# Editing a minibinder against CheB

The target is a domain of CheB, a response regulator and methylesterase of bacterial chemotaxis, here from the Bacteroidota/Chlorobiota group. The binding site spans the face of its first helix, several neighboring loops and the start of its last helix.

Target sequence: MEKLNILVVDDSQSFREIITEFLKEQNEVGEVLTAKSGNEAIELLKKFLPNVILMDIVMPGLNGFETSEIIRKEHPLIPIIVLSGNEITDADEMVKKLNLNGYISKLNIMRELMPMIFKSIRKN

Starting binder, a helical protein of 76 residues: SEEEEKRIAVRAFFALMQAKARGESDEEIEELAEERVDPFLKFKDLFRDWLEESFPDLVPIFDEIMEIVEEVKRER

A model of the two together, with the target as the first chain:
Amino acid sequence: MEKLNILVVDDSQSFREIITEFLKEQNEVGEVLTAKSGNEAIELLKKFLPNVILMDIVMPGLNGFETSEIIRKEHPLIPIIVLSGNEITDADEMVKKLNLNGYISKLNIMRELMPMIFKSIRKN
Amino acid sequence: SEEEEKRIAVRAFFALMQAKARGESDEEIEELAEERVDPFLKFKDLFRDWLEESFPDLVPIFDEIMEIVEEVKRER
Repeated sequence: MEKLNILVVDDSQSFREIITEFLKEQNEVGEVLTAKSGNEAIELLKKFLPNVILMDIVMPGLNGFETSEIIRKEHPLIPIIVLSGNEITDADEMVKKLNLNGYISKLNIMRELMPMIFKSIRKN
Repeated sequence: SEEEEKRIAVRAFFALMQAKARGESDEEIEELAEERVDPFLKFKDLFRDWLEESFPDLVPIFDEIMEIVEEVKRER
């Protein structure tokens, strides 16, 4: 199985460090790139095509749903998994509306993230 | 290596936070931390900074875990 290249979009430097180290530990993972904003993610996608995008919701400027909507227009087949903080009140509705590939709490990464990534890639 | 230590610390952080959230005892927290004390403490500021940014209500819980882990280190 070829290794999975992952783009993480999150405005928190601490989280980008944490998630990168978690992902690099996984044998199935190849390259991990991070973007600190929606705009940076859109620019990176011109040069780097990941197998999956992990998208934070709350970001200054373009939020994660707005960013996902833009990315969907240019890259309709790349799975997008939403990473959420404490609050997911409307996340489920927006994930369905934008046909995104799921959402998980950032606190559940160890247990839930890799299974969801595999599910999203196998679906396509 | 320092990268390997950070990976161990990140795994410990998530395991400890989840165990505390489930209401596991201090003894169970100590057992989970036992072999990962030094890497976890080395990177404690990374975790605390993230929690302050993203989950401020969890900072007191993290600080409780830190007290338990520091006691484990002192008893070695």

All structures and binding outcomes here are computed, not measured. Each variant is compared with the parent, the best design so far, and only an improvement replaces it. Edited residues always belong to the binder, and the residues they contact to the target.

## Arg11Tyr/Leu46Met/Phe47Tyr

In the starting binder, Arg11 forms a salt bridge with the target's Glu25. Leu46 rests against Ser14, Glu17 and Ile18, and Phe47 also touches Ile18.

What this variant does to predicted binding is reduce it sharply. The binder can no longer be placed reliably on the target. Losing a charge pair while disturbing the packing around Ile18 may be responsible.

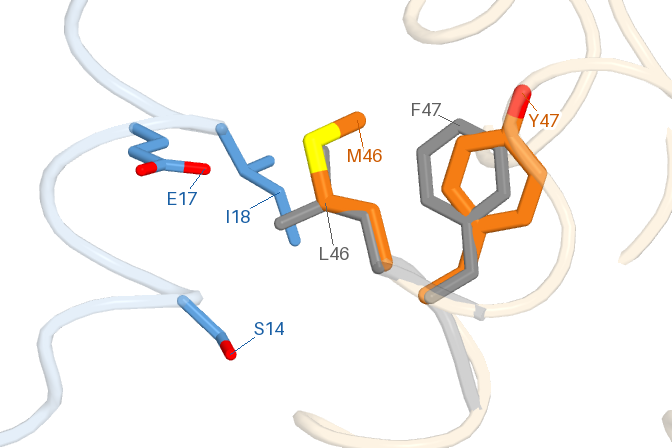
Leu46Met and Phe47Tyr near the target's Ser14, Glu17 and Ile18, with old side chains gray, new ones orange and target residues blue. Dashes in these pictures mark polar contacts in a single prediction; only those that persist from model to model count as bonds in the text.

## Lys6Ser/Leu58Phe

Lys6 pairs with the target's Glu17 and lies against Glu21, while Leu58 touches Leu107.

Here's the takeaway: predicted binding deteriorates badly, and no dependable pose emerges. Serine has neither lysine's reach nor its charge, and phenylalanine may crowd Leu107. Either could explain the loss.

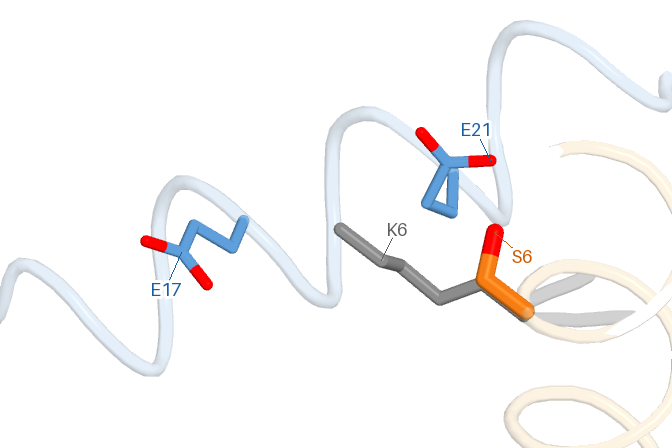
Lys6Ser beside the target's Glu17 and Glu21.

## Arg11Tyr/Phe14Asp

Arg11 supplies the bridge to the target's Glu25, and Phe14 sits against Ile18 and Met110.

Under these edits, the modelled interface becomes much weaker, leaving the binder's position uncertain. Aspartate is costly to bury against nonpolar side chains, and tyrosine cannot balance a glutamate's charge, so both edits are suspect.

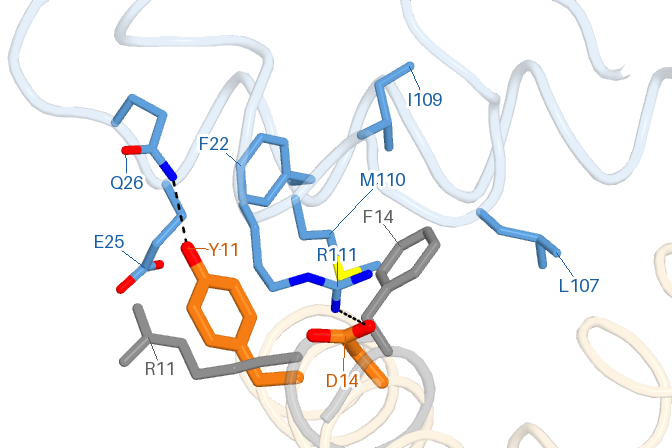
Phe14Asp and Arg11Tyr near the target's Glu25, Leu107, Ile109 and Met110.

## Lys6Tyr/Val10Ile/Leu58Ala

Lys6 contacts the target's Glu17 and Glu21, Val10 touches Ile18, and Leu58 touches Leu107.

This variant is predicted to leave the binder far less able to bind, with no trustworthy pose. It again removes the charge at position 6 and alters Leu58, so the conservative Val10Ile cannot be judged from this result.

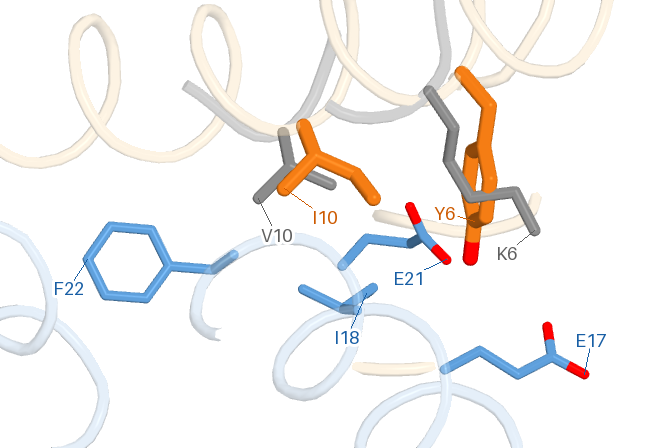
Val10Ile and Lys6Tyr near the target's Glu17, Ile18, Glu21 and Phe22.

## Gln18Asn/Trp50His

Gln18 hydrogen-bonds to the backbone of the target's Leu107. Trp50 spreads across Ser14, Phe15, Ile18, Lys106 and Leu107.

Gln18Asn/Trp50His greatly weakens predicted binding, and the complex has no convincing arrangement. Asparagine may be too short to reach the backbone, and histidine too polar for this largely hydrophobic patch.

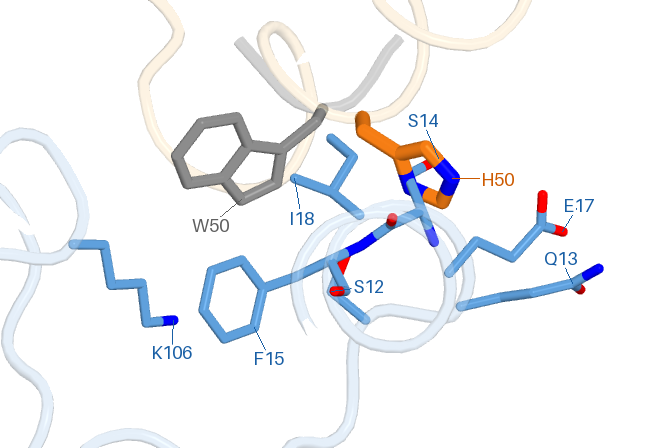
Trp50His, overlaid on the parent's pose, with the target's Ser14, Phe15, Ile18 and Lys106.

## Glu3Arg/Trp50Phe

Glu3 only grazes the target's Glu21, while Trp50 covers the patch around Phe15, Ile18 and Leu107.

What this variant does to predicted binding is improve it, and it becomes the parent. Arg3 takes over the Glu21 salt bridge from the binder's Arg7, despite sitting near the target's positive Lys24. Phe50 keeps the hydrophobic contacts and gains a backbone hydrogen bond with Ser14. The binder's Glu53 and Ser54 add hydrogen bonds to Ser14 and Asn86, respectively. A smaller nonpolar ring may let this helix settle better, though the arginine could also contribute.

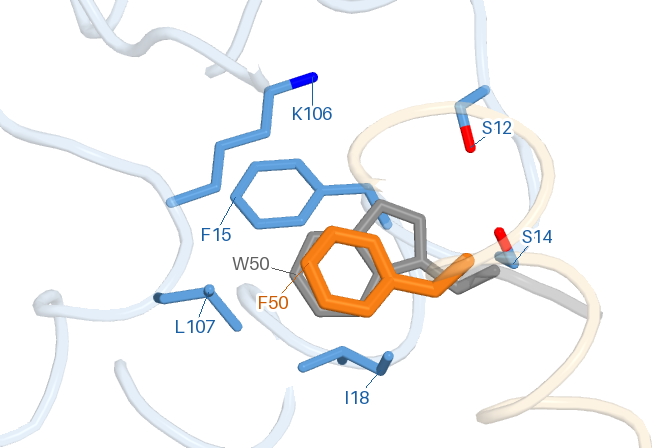
Trp50Phe among the target's Ser14, Phe15, Ile18, Lys106 and Leu107.

## Arg3Gln/Phe47Tyr

The parent's Arg3 pairs with the target's Glu21, and Phe47 touches Ile18.

The takeaway is that predicted binding deteriorates. Gln3 retains a hydrogen bond to Glu21, but Tyr47 makes no lasting contact with the target. The added hydroxyl may suit this nonpolar spot poorly, although the edits are not separated.

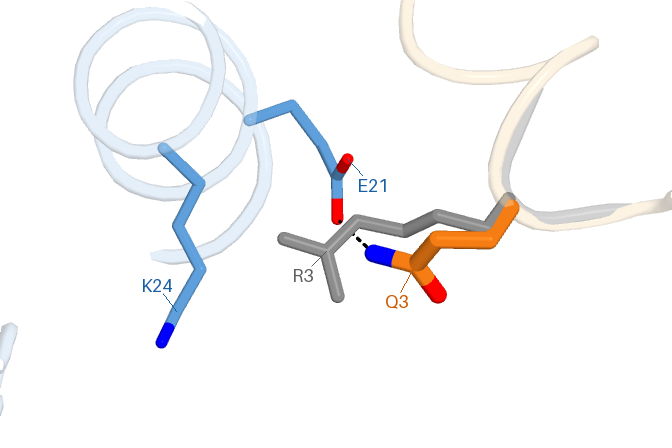
Arg3Gln beside the target's Glu21 and Lys24.

## Arg3Trp/Arg7His/Ser54Tyr

Arg3 and Arg7 form salt bridges with the target's Glu21 and Glu25, respectively. Ser54 shares a backbone hydrogen bond with Asn86.

With these edits, the interface is expected to become weaker. Trp3 scarcely reaches Glu21, and His7 touches both glutamates without a salt bridge. Tyr54 gains hydrogen bonds to the target's Asp10, Asp56 and Lys106, but these apparently cannot offset the changes along the acidic helix. More contacts need not make a better design.

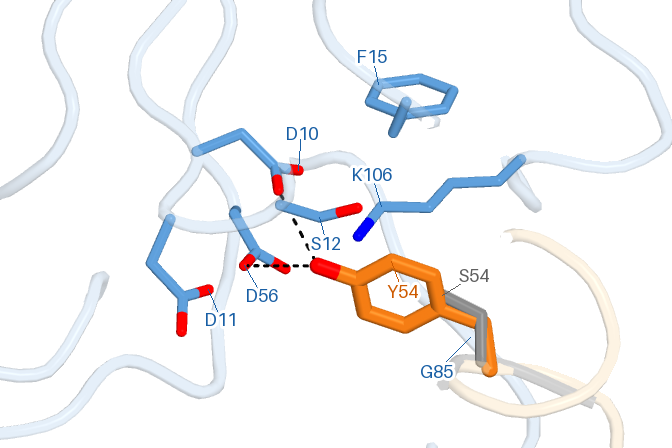
Ser54Tyr near the target's Asp10, Ser12, Asp56, Gly85 and Lys106.

## Val10Phe/Asp49Tyr/Phe55Gln

Val10 touches the target's Ile18, and Asp49 brushes Ser14. Phe55, in a binder loop, lies against Gly85, Asn86, Lys106 and Leu107.

The variant is predicted to be far less able to bind, and its placement is unresolved. Glutamine removes a broad aromatic surface, while the rings added at positions 10 and 49 may not fit.

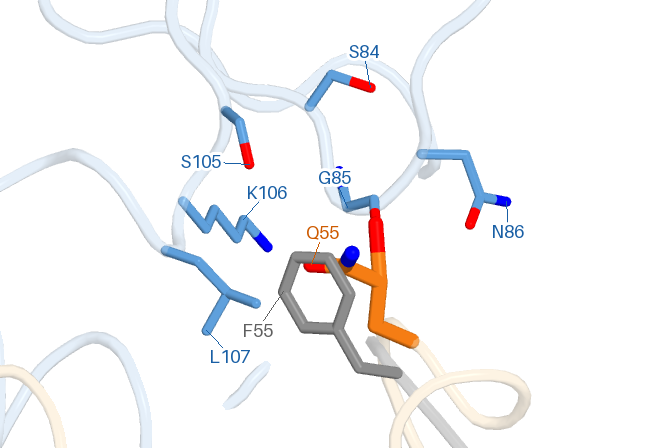
Phe55Gln near the target's Gly85, Asn86, Lys106 and Leu107.

## Phe14Leu/Phe47Thr

In this parent, Phe14 contacts the target's Ile18, Leu107, Ile109 and Met110, and Phe47 contacts Ile18.

Phe14Leu/Phe47Thr severely weakens predicted binding, leaving no reliable pose. Leucine is still hydrophobic, but shrinking both side chains probably leaves gaps, at the interface or within the binder.

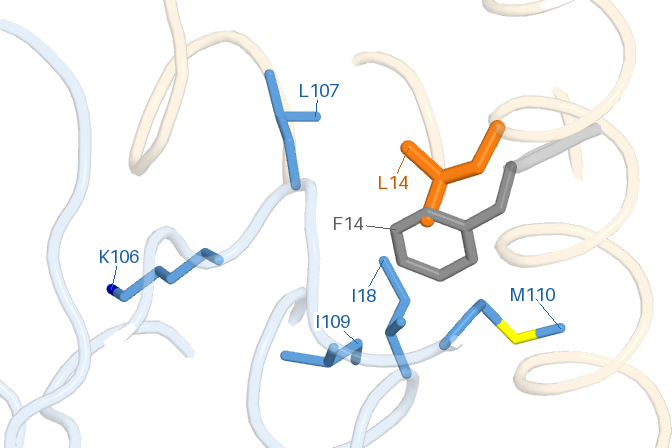
Phe14Leu, overlaid on the parent's pose, with the target's Ile18, Leu107, Ile109 and Met110.

## Arg3Gln/Val10Ile/Leu16Met

Arg3 bridges to the target's Glu21, Val10 touches Ile18, and Leu16 has no persistent target contact.

What these edits do to predicted binding is improve it, and all are carried forward. Ile10 reaches Glu21 as well as Ile18, plausibly filling space that valine leaves open. Gln3 only skims Glu21, but the binder's Arg7 resumes that salt bridge, so arginine at position 3 appears dispensable. Met16 stays off the target. Elsewhere, the binder's Gln18 regains its bond to the Leu107 backbone, and Phe47 loses contact with Ile18.

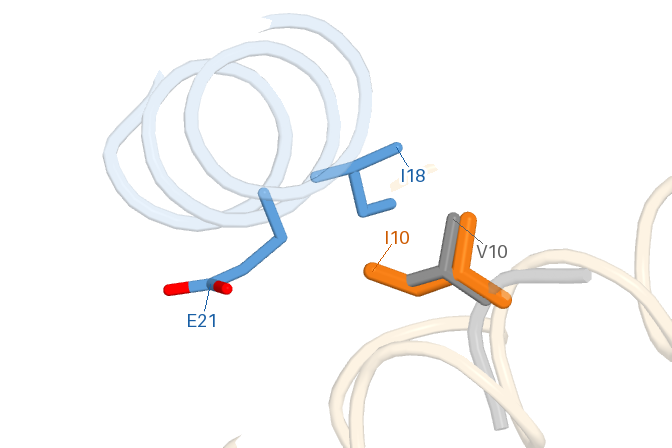
Val10Ile beside the target's Ile18 and Glu21.

## Leu46Gln/Leu58Val

Leu46 rests on the target's Ser14, Glu17 and Ile18, while Leu58 now only brushes Leu107.

Here's the takeaway: predicted binding falls steeply. Gln46 hardly engages that helix, Val58 loses the target, and the binder's Phe50 and Glu53 lose their hydrogen bonds to Ser14. Leu46 probably provides nonpolar support that steadies its neighbors, though the smaller Val58 may share the blame.

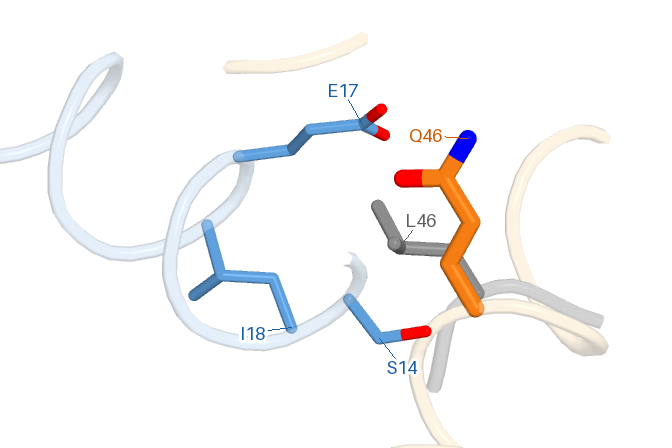
Leu46Gln near the target's Ser14, Glu17 and Ile18.

## Gln3Val/Arg7Asp/Gln18Ile

Gln3 grazes the target's Glu21. Arg7 pairs with Glu21 and touches Glu25, and Gln18 bonds to the Leu107 backbone.

Under these edits, the computed interface becomes far weaker. Val3 remains peripheral, but Asp7 puts negative charge beside both glutamates, likely turning attraction into repulsion. The binder's new Ile18 has no side-chain group for hydrogen bonding, and Phe50 also slips off Leu107.

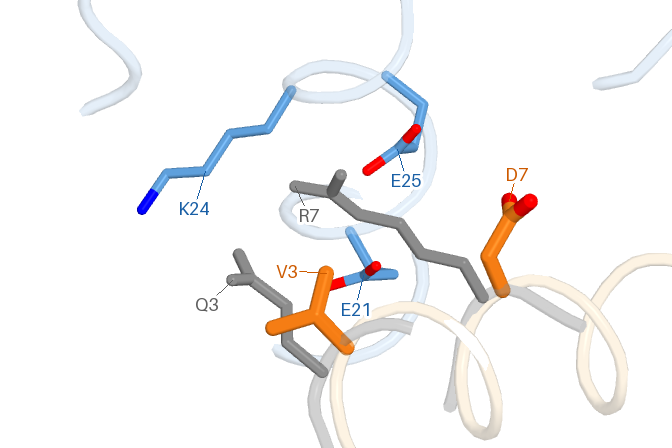
Arg7Asp and Gln3Val near the target's Glu21, Lys24 and Glu25.

## Gln3Glu/Glu4Arg/Phe55His

Gln3 lightly touches the target's Glu21, and Glu4 has no regular partner. Phe55 covers Gly85, Asn86, Lys106 and Leu107.

This variant is expected to leave the binder less able to bind. Glu3 and Arg4 make little or no contact. His55 gains a hydrogen bond to Asn86 but loses Lys106, suggesting that a polar bond is a poor exchange for phenylalanine's packing.

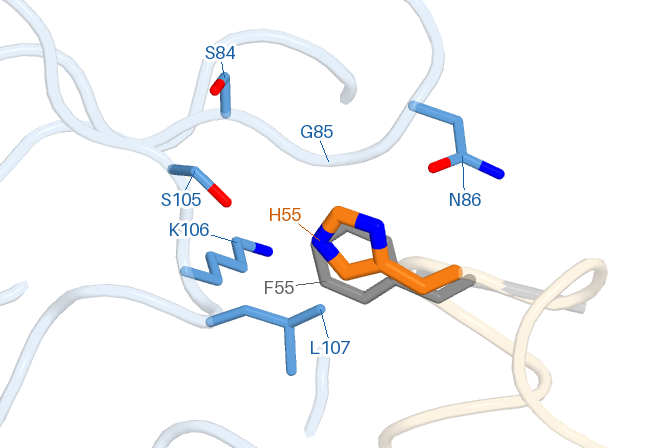
Phe55His near the target's Gly85, Asn86, Lys106 and Leu107.

## Glu53Gln/Ser54Asp

Glu53 hydrogen-bonds to the target's Ser12 and Ser14, and Ser54 bonds to Asn86 through its backbone.

Glu53Gln/Ser54Asp improves predicted binding and becomes the parent. Gln53 hydrogen-bonds to the target's Asp11 and rests on Ser12. Asp54 keeps the backbone bond and adds a salt bridge with Lys106, although it lies near the target's Asp10 and Asp56. The binder's Phe50 loses its bond to Ser14. Neutralizing position 53 may make a charge at 54 easier to accommodate beside this acidic cluster.

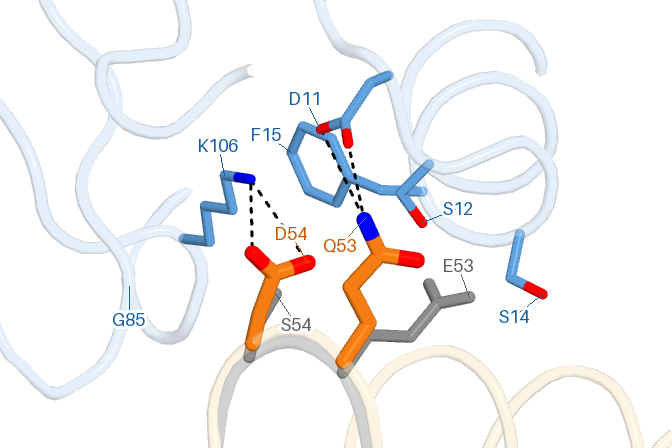
Ser54Asp and Glu53Gln near the target's Asp11, Ser12, Ser14 and Lys106.

## Phe50His/Leu51Thr/Gln53Ser

Phe50 contacts the target's Phe15, Ile18, Lys106 and Leu107. Leu51 grazes Leu107, and Gln53 engages Asp11 and Ser12.

What this variant does to predicted binding is reduce it greatly. His50 gains a backbone bond with Ser14 but loses Lys106 and Leu107. Thr51 leaves the interface, and Ser53 no longer reaches Asp11. Both variants with histidine at position 50 fare badly, consistent with a preference for a larger, less polar ring.

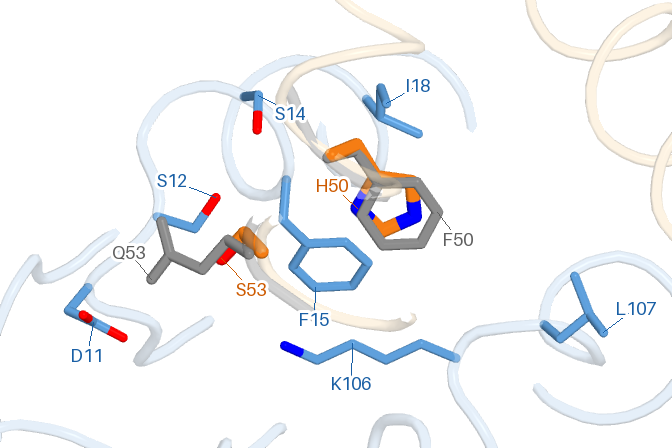
Phe50His and Gln53Ser near the target's Asp11, Ser12, Phe15, Ile18 and Leu107.

## Ile10Ser/Leu46Met

Ile10 lies against the target's Ile18 and Glu21, and Leu46 against Ser14, Glu17 and Ile18.

The takeaway is a decline in predicted binding. Met46 preserves leucine's contacts and adds a backbone bond with Ser14. Ser10, however, makes only glancing contact with Ile18 and Met110, and the binder's Gln18 loses its bond to Leu107. Lost nonpolar bulk at position 10 seems the likelier cause.

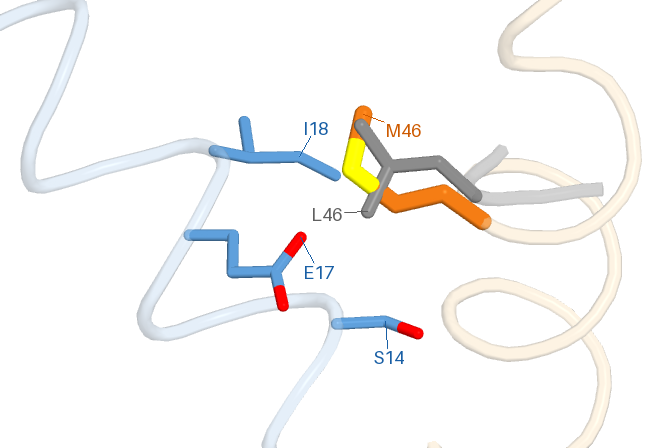
Leu46Met beside the target's Ser14, Glu17 and Ile18.

## Gln3Arg/Gln53Asp/Phe55His

Gln3 skims the target's Glu21, Gln53 engages Asp11 and Ser12, and Phe55 spans Gly85, Asn86, Lys106 and Leu107.

With these edits, the modelled interface becomes weaker. Arg3 recovers its Glu21 bridge, but Asp53 bonds to Ser12 instead of Asp11. His55 hydrogen-bonds to Gly85 and Asn86 yet again loses Lys106, and the binder's Asp54 loses its backbone bond to Asn86. Histidine's reduced packing may matter, as may the adjacent negative charges at positions 53 and 54.

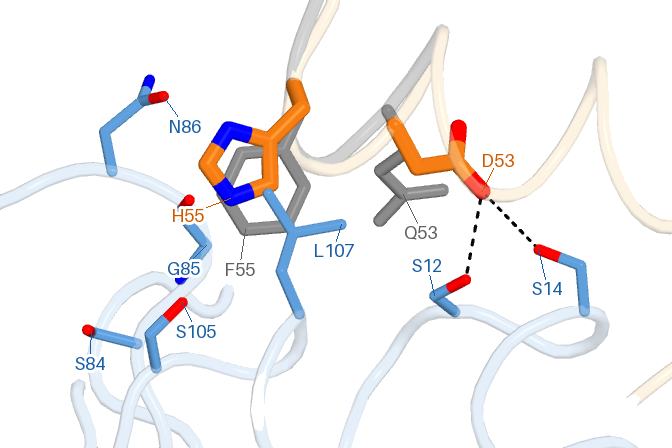
Phe55His and Gln53Asp near the target's Ser12, Gly85, Asn86 and Leu107.

## Gln18Glu/Asp54Asn

Gln18 hydrogen-bonds to the target's Asn108 and the Leu107 backbone. Asp54 pairs with Lys106, close to Asp10 and Asp56.

This variant is predicted to leave the binder about as able to bind, so the parent stays. Glu18 exchanges those hydrogen bonds for a salt bridge with Arg111. Asn54 hydrogen-bonds to Lys106 without the nearby like-charge repulsion, and the binder's Gln53 shifts its bond from Asp11 to Ser12. The edits may each be neutral, or they may cancel.

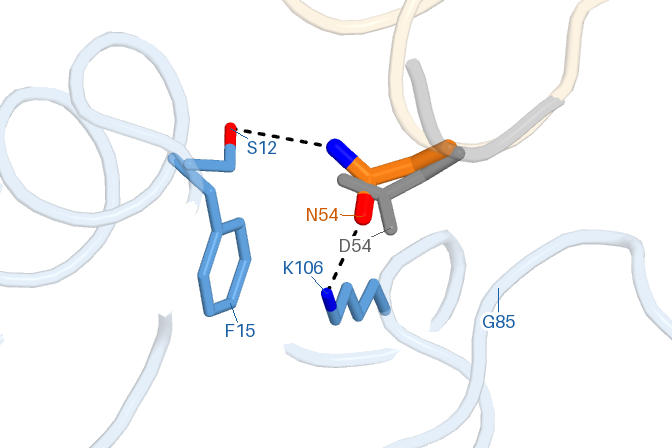
Asp54Asn near the target's Ser12, Phe15, Gly85 and Lys106.

## The final design and what the target favors

The best design is Glu3Gln/Val10Ile/Leu16Met/Trp50Phe/Glu53Gln/Ser54Asp relative to the start. Its predicted binding is far better, and its interface is modelled with confidence.

Final sequence: SEQEEKRIAIRAFFAMMQAKARGESDEEIEELAEERVDPFLKFKDLFRDFLEQDFPDLVPIFDEIMEIVEEVKRER

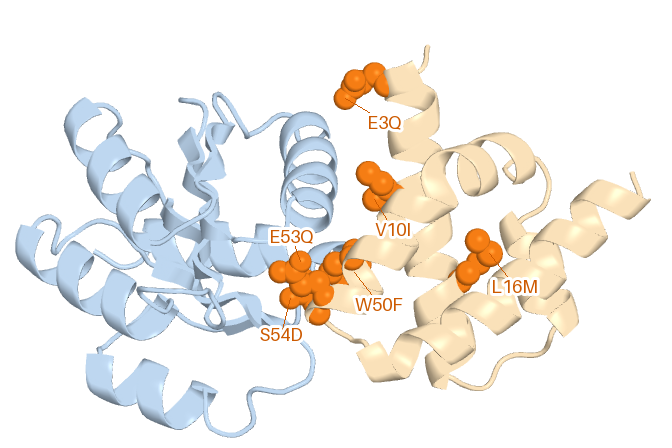
The final complex, with the target pale blue, the binder pale orange and side chains that differ from the start as orange spheres.

Because every variant combines edits, preferences at individual positions are inferences. The predictions favor a hydrophobic center, with the binder's Ile10, Phe14, Leu46 and Phe50 surrounding the target's Ile18, and Phe55 joining Phe14 and Phe50 against Leu107. The binder's Phe47 and Leu58 seem worth keeping despite their intermittent contacts.

Along the target's acidic helix, the predictions favor positive side chains: the binder's Lys6, Arg7 and Arg11 facing Glu17, Glu21 and Glu25. By the loops, they favor polar ones: neutral Gln53 near the target's Asp11, aspartate or perhaps asparagine at position 54 for Lys106, and glutamine or perhaps glutamate at position 18.

The changes they disfavor are negative charge at binder position 7, loss of the charges at 6 and 11, smaller side chains at 10 and 14, and polar replacements at 10, 14, 46, 50 or 55, even when these bring new hydrogen bonds.